A leucine near the end of a helix is the landmark of this site on a DNA-packaging protein from Oscillospiraceae. It lies among alanines and other nonpolar residues, with charged side chains farther back along the helix and a loop just beyond. The binder is a nanobody, numbered sequentially along its chain rather than by an antibody scheme. Every structure, gain, loss and tie described here is a computational estimate, not a measurement.

Target sequence: MLTVQDLRAYLRLTSDKLDQEIQDTMDAAKLDLASAGMNDVDNALVDMAIKLYARWKFNYADKADQYRRDYQELKAALALVYPQGEEDQNV

Starting nanobody: DVQLVESGGGLVHPGGSLRLSCAASGRTSSIAARGWFRQAPGKDREFVAAILVSFGIPYYADSVQGRFTISRDNDKNSVYLQMNSLKPEDTAVYYCAASVLYQYGDEYTSRRYWGRGTQVTVSS

Folding the sequences together gives this model.
């Protein structure tokens, strides 16, 4: 659903010179989300997580640390909705 | 760490309503999501509903959509599950759950916390 062109606009980039880096960043975000249980999940919150990840990795507006925190918080929240199992998350 | 305590379970007839409560204590400022799961005898624990704390967005399993409503009271560090139009297949132990975000150096991790459960029985 989310495209490289969508992320280019979200990052306020006007040329396609970084499109491969954007694609690589999208792929990395999807793998990280999959490790937390979001395998092949396509919804608005997963799209938001990928957008936050990209803004983190591209240091959008010099606020990478803020986007990193926001990404990790959303990822943790989504992990409750899409659990992978209990054995690795003991109390 | 976080402690979760459920209440409000009981016995109701089909079509009835119950309201479950879950109070959280401890380090509640790092909770990313609060939710409810349930487990019927002989079945795996299944997701029922969650609320994403920073966004206030509720999520529901298909089987309860339109019948159950999750809500929260930040002053009491509590979440609620209003269960309407109850069916016998809703019979289960209902567990409150939370996902808590931790930062260790430059790494983040999350942990899931569970309450002890409250029994809900829907029976004629």
């Amino acid at each position: 659903m989310l495209t490289v062109q969508d992320l280019r606009a979200y990052l306020r980039l006007t040329s396609d010179k970084l499109d491969q880096e954007i694609q690589d960043t999208m792929d990395a975000a999807k793998l990280d989300l999959a490790s937390a249980g979001m395998n092949d999940v396509d919804n608005a919150l997963v799209d938001m997580a990928i957008k936050l990840y990209a803004r983190w990795k591209f240091n959008y507006a010099d606020k990478a640390d803020q986007y990193r925190r926001d990404y990790q918080e959303l990822k943790a929240a989504l992990a409750l909705v899409y659990p992978q199992g209990e054995e690795d998350q003991n109390v | 760490d976080v402690q979760l305590v459920e209440s409000g379970g009981g016995l109701v007839h089909p079509g009835g309503s119950l309201r479950l409560s879950c109070a959280a204590s401890g380090r509640t400022s790092s909770i990313a999501a609060r939710g409810w799961f349930r487990q019927a005898p002989g079945k795996d624990r299944e997701f029922v509903a969650a609320i994403l704390v920073s966004f206030g967005i509720p999520y529901y399993a298909d089987s309860v959509q339109g019948r159950f409503t999750i809500s929260r009271d930040n002053d009491k560090n509590s979440v609620y599950l209003q269960m309407n139009s109850l069916k016998p297949e809703d019979t289960a132990v209902y567990y409150c759950a939370a996902s808590v975000l931790y930062q260790y150096g430059d790494e983040y991790t999350s942990r899931r916390y569970w309450g002890r459960g409250t029994q809900v029985t829907v029976s004629s």

The landmark is target L80. All substitutions are in the nanobody, and each design is built on and compared with the running best, initially the starting sequence.

What does F55K+Y108D do? Binder F55 rests on target L74, and Y108 lies against target R68, R69 and Q72.

Result: Predicted affinity is lower. K55 forms a salt bridge with target D70, while D108 pairs with target R68 and hydrogen-bonds to Q72. Binder A32 and A33 lose packing, however, and the new charge pairs may not repay the loss of two aromatic rings.

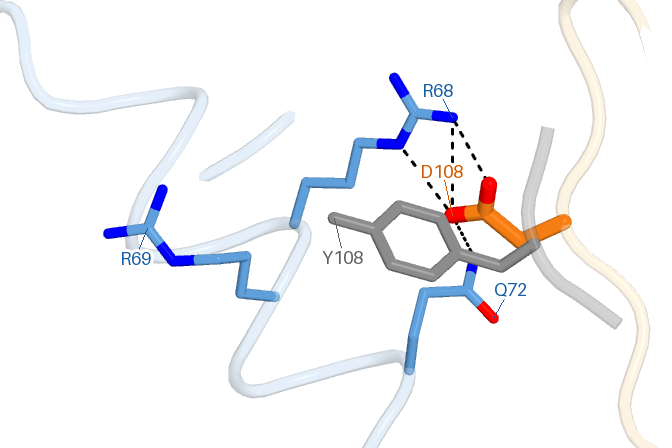
Y108D beside target R68, R69 and Q72, with the old side chain gray, the new one orange and target residues blue. Each close-up shows one of several predicted models, with close polar atoms joined by dashes; only those that persist from model to model count as bonds in the text.

How does Y108R+R111F fare? Binder Y108 covers target R68, R69 and Q72, whereas R111 has no stable partner.

Result: Predicted binding is much weaker, and the nanobody cannot be placed reliably. An arginine facing two target arginines could be repelled, though the effect of F111 cannot be separated.

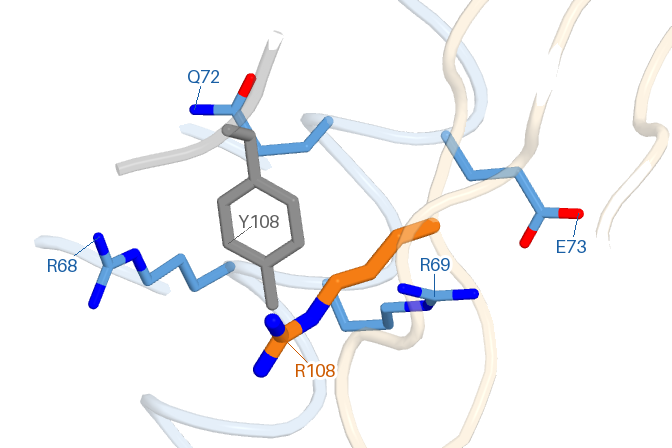
Y108R overlaid on the earlier pose, near target R68, R69, Q72 and E73.

What about I57K+Y108H? Binder I57 grazes target L45, and the tyrosine lying across target R68, R69 and Q72 becomes a smaller ring.

Result: The pair is predicted to diminish binding sharply. H108 keeps only target Q72, and K57 finds no lasting contact. Histidine may cover the arginines poorly, and lysine is an unlikely partner for a leucine.

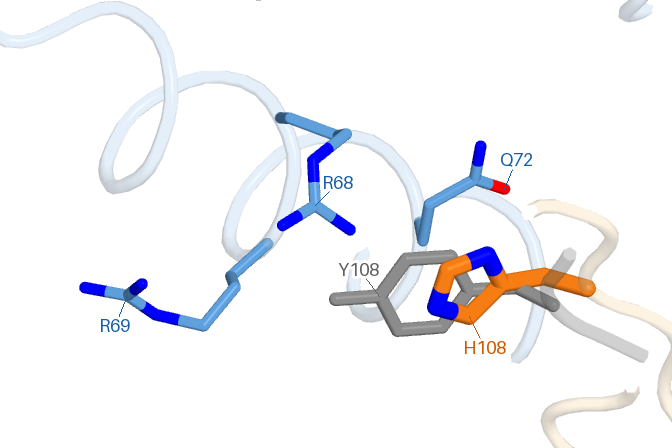
Y108H with target R68, R69 and Q72.

What follows from A32W+S54Y? Binder A32 sits against target A76 and A77, and S54 hydrogen-bonds to target E73.

Result: Predicted affinity is far lower, with no trustworthy binding arrangement. These small residues lie close to the helix, so there is probably no room for one or both rings.

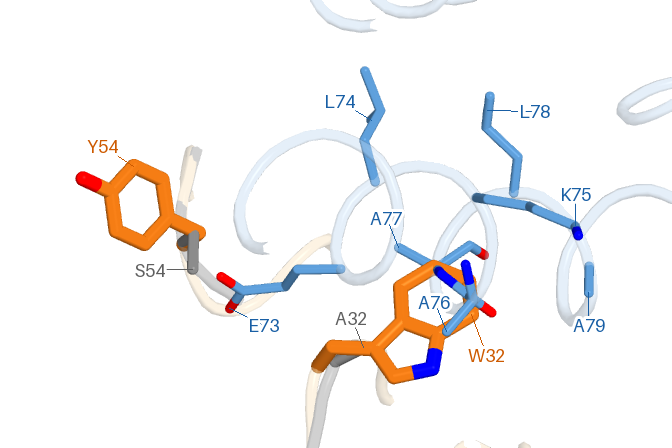
A32W+S54Y overlaid on the earlier pose, along the target helix from E73 to A79.

How does S99N compare? Binder S99 hydrogen-bonds to the backbone of target A76 and touches L80.

Result: Predicted binding is stronger, and S99N enters the running best. N99 keeps both interactions, while binder S110 leaves target A76. The longer, uncharged amide may reach the backbone more comfortably, although the contacts show no obvious gain.

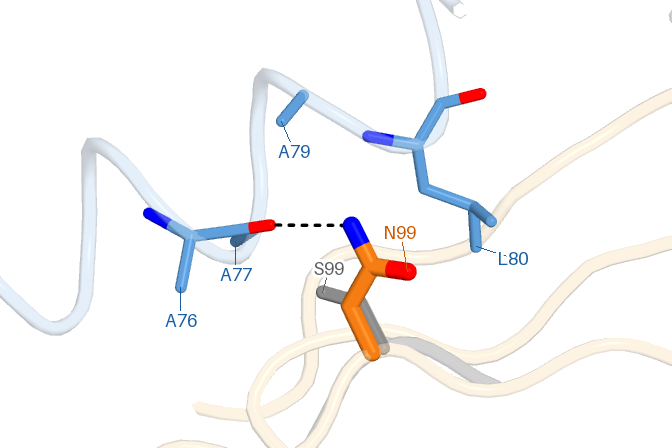
S99N near target A76, A77, A79 and L80.

What happens with N99D+R112S? Binder N99 bonds to the backbone of target A76, R112 bonds to that of target A79, and both lie against L80.

Result: Predicted affinity is much lower, and the model settles on no dependable complex. Both substitutions remove side-chain donors suited to backbone carbonyls, so either could be responsible.

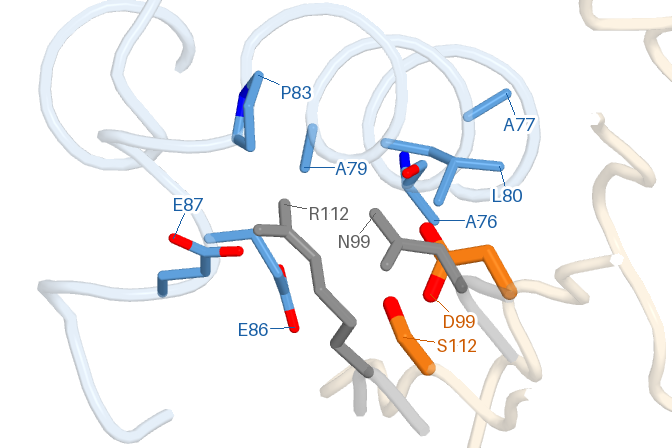
N99D+R112S with target A76, A79, L80 and E86.

What is the effect of P58A+R111T? Binder P58 makes no consistent contact, and R111 now leans on target Q89.

Result: This pair is predicted to boost binding, and both substitutions are carried forward. Neither new residue holds a steady contact with the target, so the contacts leave the gain unexplained.

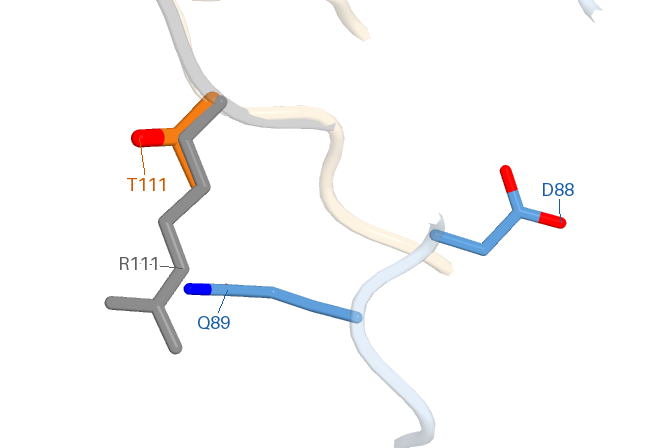
R111T near target D88 and Q89.

How does R34L+A50L turn out? Binder R34 only brushes target L80, while A50 packs against it.

Result: Predicted binding is far weaker. L34 makes no stable contact, L50 meets target V81 instead of L80, and binder A33 also loses L80. A bulkier residue at 50 may disturb the fit around the target leucine, though the two changes are not separated.

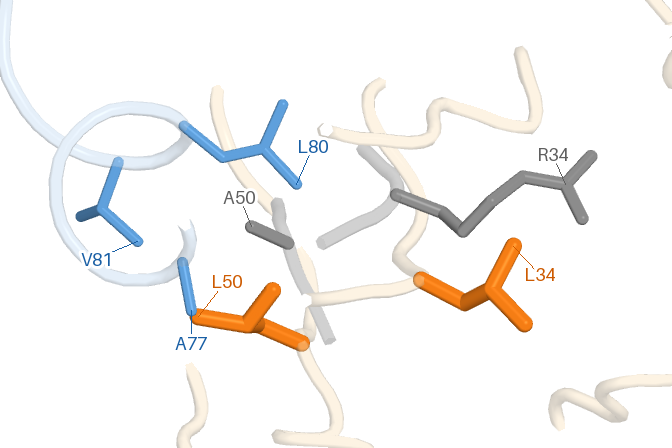
R34L+A50L around target A77, L80 and V81.

What does N99E+E107K bring? Binder N99 bonds to the backbone of target A76 and packs against L80, while E107 skims target R68.

Result: Predicted affinity is much lower. E99 still touches target A76 but loses the hydrogen bond and the L80 contact. K107 remains marginal, and a new salt bridge from binder D106 to target R68 does not compensate. A likely factor is that charged glutamate cannot donate a hydrogen bond to a carbonyl.

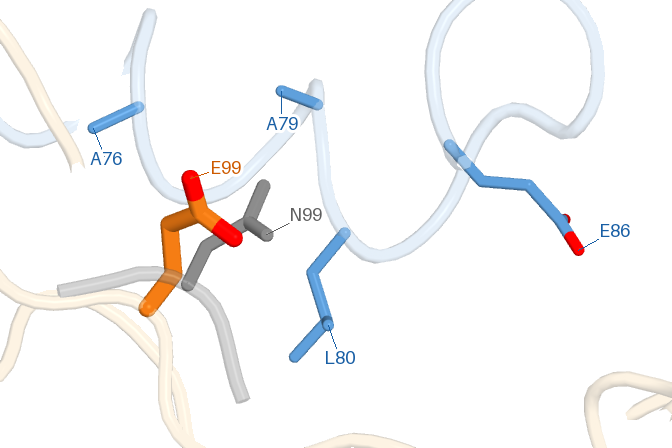
N99E with target A76, A79, L80 and E86.

Where does Y59I+L101F lead? Binder Y59 hydrogen-bonds to target N43 and packs against N43 and V81, while L101 rests on target Q72 and E73.

Result: The design is predicted to diminish binding. I59 retains only target V81, and F101 trades target Q72 for R69. Losing the tyrosine's reach and hydroxyl plausibly contributes, as might the shifted contact at 101.

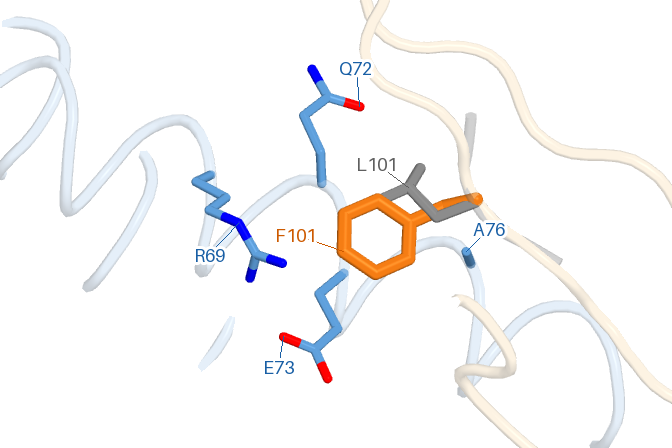
L101F near target R69, Q72, E73 and A76.

How does R34M+N99E compare? Binder R34 lies at the fringe of target L80, and N99 packs on that leucine while bonding to the backbone of target A76.

Result: Predicted binding is weaker. M34 stays peripheral, and E99 touches target A76 and L80 without the hydrogen bond, a loss shared with the earlier glutamate design.

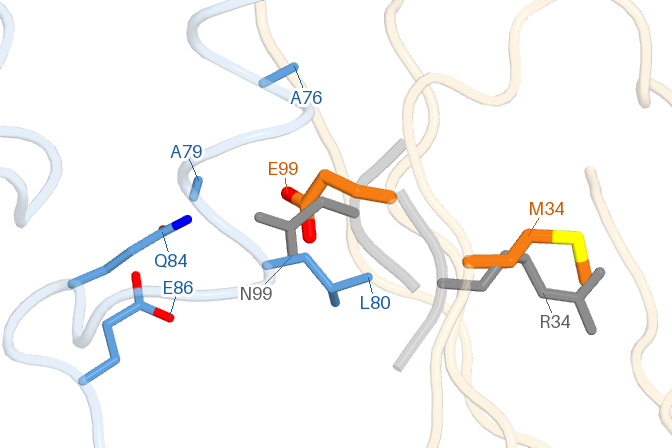
R34M+N99E with target A76, A79, L80 and E86.

What does R34M do alone, replacing the binder arginine that grazes target L80?

Result: Predicted affinity is essentially unchanged, and the running best stays. M34 makes the same glancing contact. This points to N99E as the costly part of the previous pair.

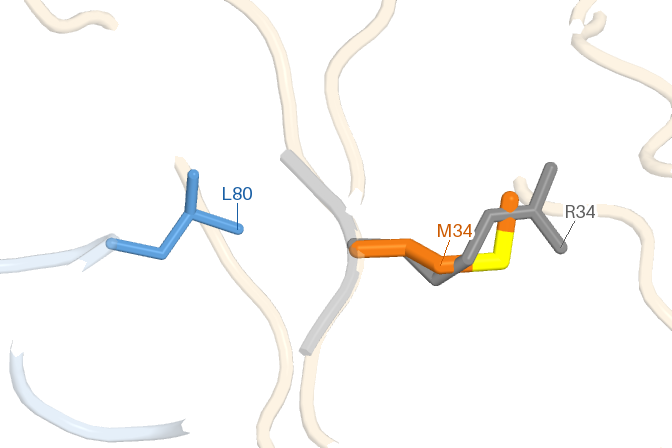
R34M beside target L80.

And R112S alone? Binder R112 bonds to the backbone of target A79, lies against L80 and, in this running best, forms a salt bridge with target E86.

Result: The substitution is predicted to diminish binding greatly. S112 scarcely reaches target L80 and loses both polar interactions. Serine seems too short to do the arginine's work.

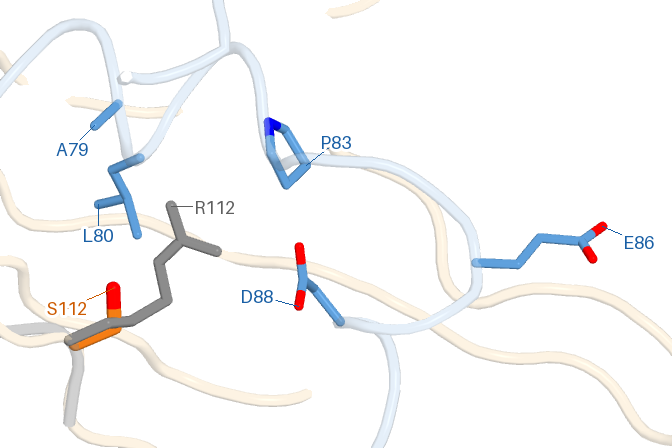
R112S with target A79, L80, P83 and E86.

How does R112K fare? It puts a different positive side chain where the binder's arginine engages target A79, L80 and E86.

Result: Predicted binding is again much weaker. K112 only brushes target A79, L80, P83 and Q89, with no hydrogen bond or salt bridge. Charge alone appears insufficient, and arginine's flat guanidinium group, with its several donors, probably matters.

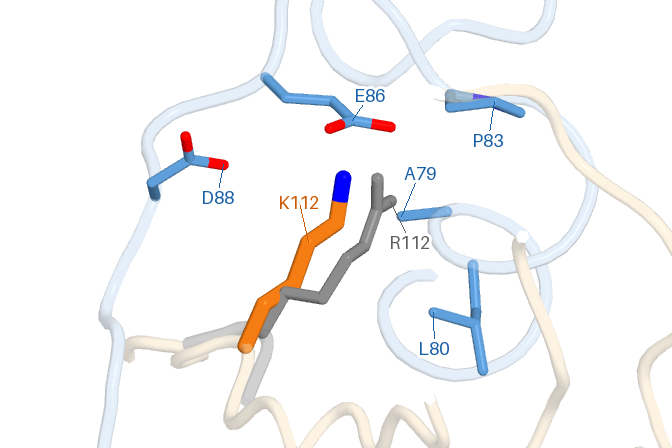
R112K with target A79, L80, P83 and E86.

What comes of L52I+I57V? Binder L52 packs against target A77 and L78, and I57 against target L45.

Result: Predicted affinity is higher, and both substitutions join the running best. I52 keeps its partners and adds target L45, which V57 also touches. Binder F55 gains target M48, while S54 loses its hydrogen bond to target E73. Together, the reshaped side chains may fit this hydrophobic patch more closely.

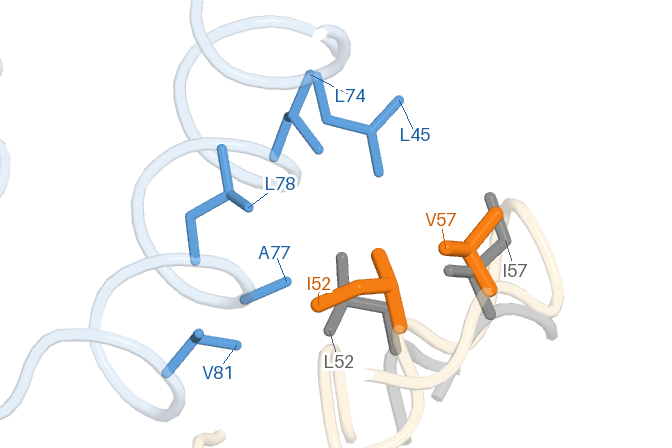
L52I+I57V against target L45, L74, A77, L78 and V81.

What does N99D do by itself? It keeps the size of the binder residue that bonds to the backbone of target A76 and touches L80, but adds a charge.

Result: Predicted affinity is far lower. D99 still packs against target L80, but its hydrogen bond is now to the backbone of L80 rather than A76. Serine and asparagine can donate to a carbonyl, whereas aspartate and glutamate normally cannot, which fits the loss of the A76 bond with both acids.

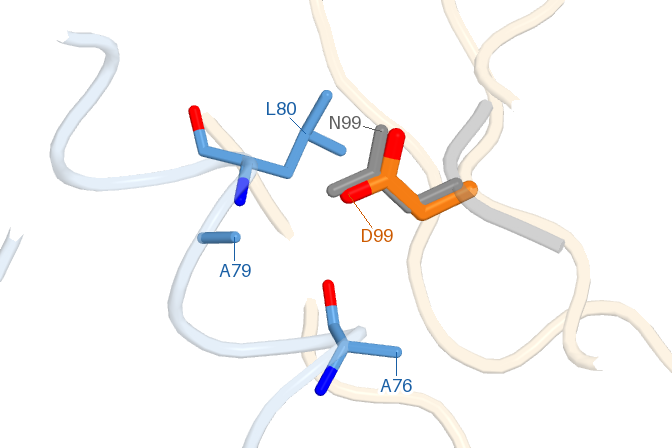
N99D near target A76, A79 and L80.

How about A50S+Y59N? Binder A50 sits against target L80, while Y59 spans target N43, L45 and V81 and hydrogen-bonds to N43.

Result: These changes are predicted to diminish binding severely. S50 only skims target L80 and V81, N59 has no steady partner, and binder I52 loses target L45. Small polar groups probably suit this largely nonpolar surface poorly.

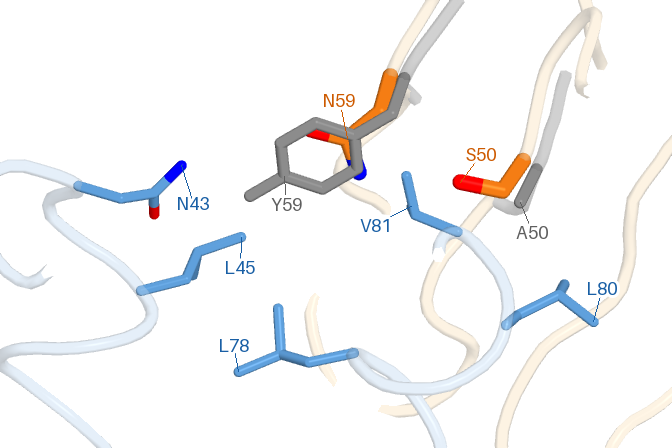
A50S+Y59N with target N43, L45, L80 and V81.

What happens with V57F+Y59T? Binder V57 touches target L45, and Y59 covers target L45 and V81 while bonding to N43.

Result: Predicted binding is weaker. F57 keeps target L45, but T59 holds only V81, and binder A50 and I52 lose packing. A ring at 57 apparently does not replace the tyrosine at 59 and may itself crowd its neighbours.

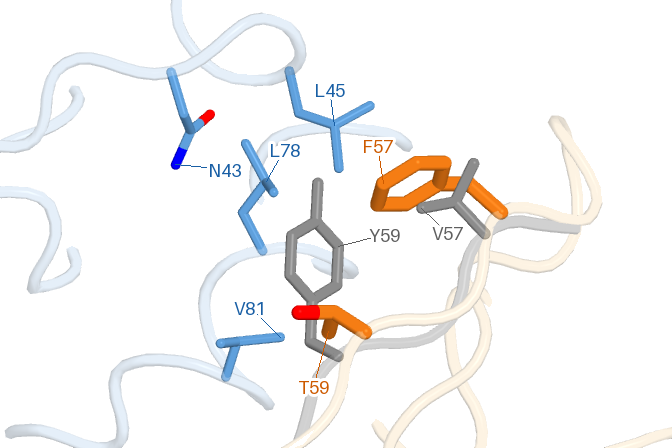
V57F+Y59T near target N43, L45, L78 and V81.

The overall best design is L52I+I57V+P58A+S99N+R111T. Its predicted binding is much stronger than that of the starting nanobody, and its interface is modelled with confidence.

Final nanobody: DVQLVESGGGLVHPGGSLRLSCAASGRTSSIAARGWFRQAPGKDREFVAAIIVSFGVAYYADSVQGRFTISRDNDKNSVYLQMNSLKPEDTAVYYCAANVLYQYGDEYTSTRYWGRGTQVTVSS

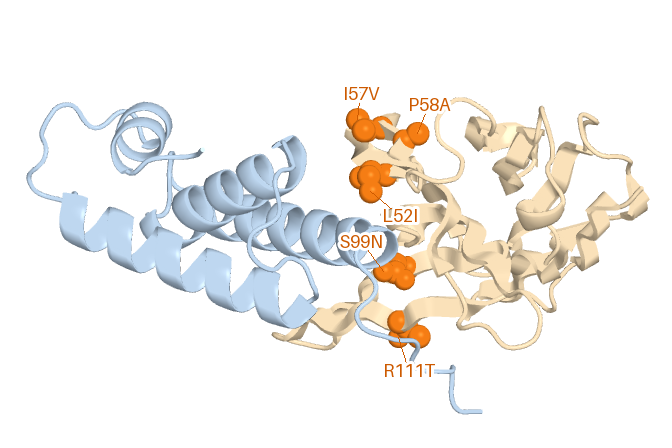
The final complex, with the target pale blue, the binder pale orange and side chains that differ from the start as orange spheres.

The predictions favor a binder that surrounds target L80, here with A33, F37, A50, N99 and R112. The clearest preferences, each isolated by single substitutions, are for asparagine at binder 99, bonding to the backbone of target A76, and arginine at binder 112, bonding to the backbone of A79. Acids at 99 and serine or lysine at 112 are best avoided. Methionine at binder 34 is tolerated.

On the hydrophobic patch formed by target L45, M48, L74, A77, L78 and V81, the favored design uses binder F47, I52, F55 and V57, with Y59 also bonding to target N43. At the charged end of the site, binder Y108 covers target R68, R69 and Q72, and L101 lies against Q72 and E73. At the other end, the binder's framework residues R45 and W114 meet target E86.

Evidence from paired substitutions is less certain, but it favors keeping the tyrosines at binder 59 and 108, keeping 32, 50 and 54 small, and not exchanging nonpolar packing for charged or small polar side chains.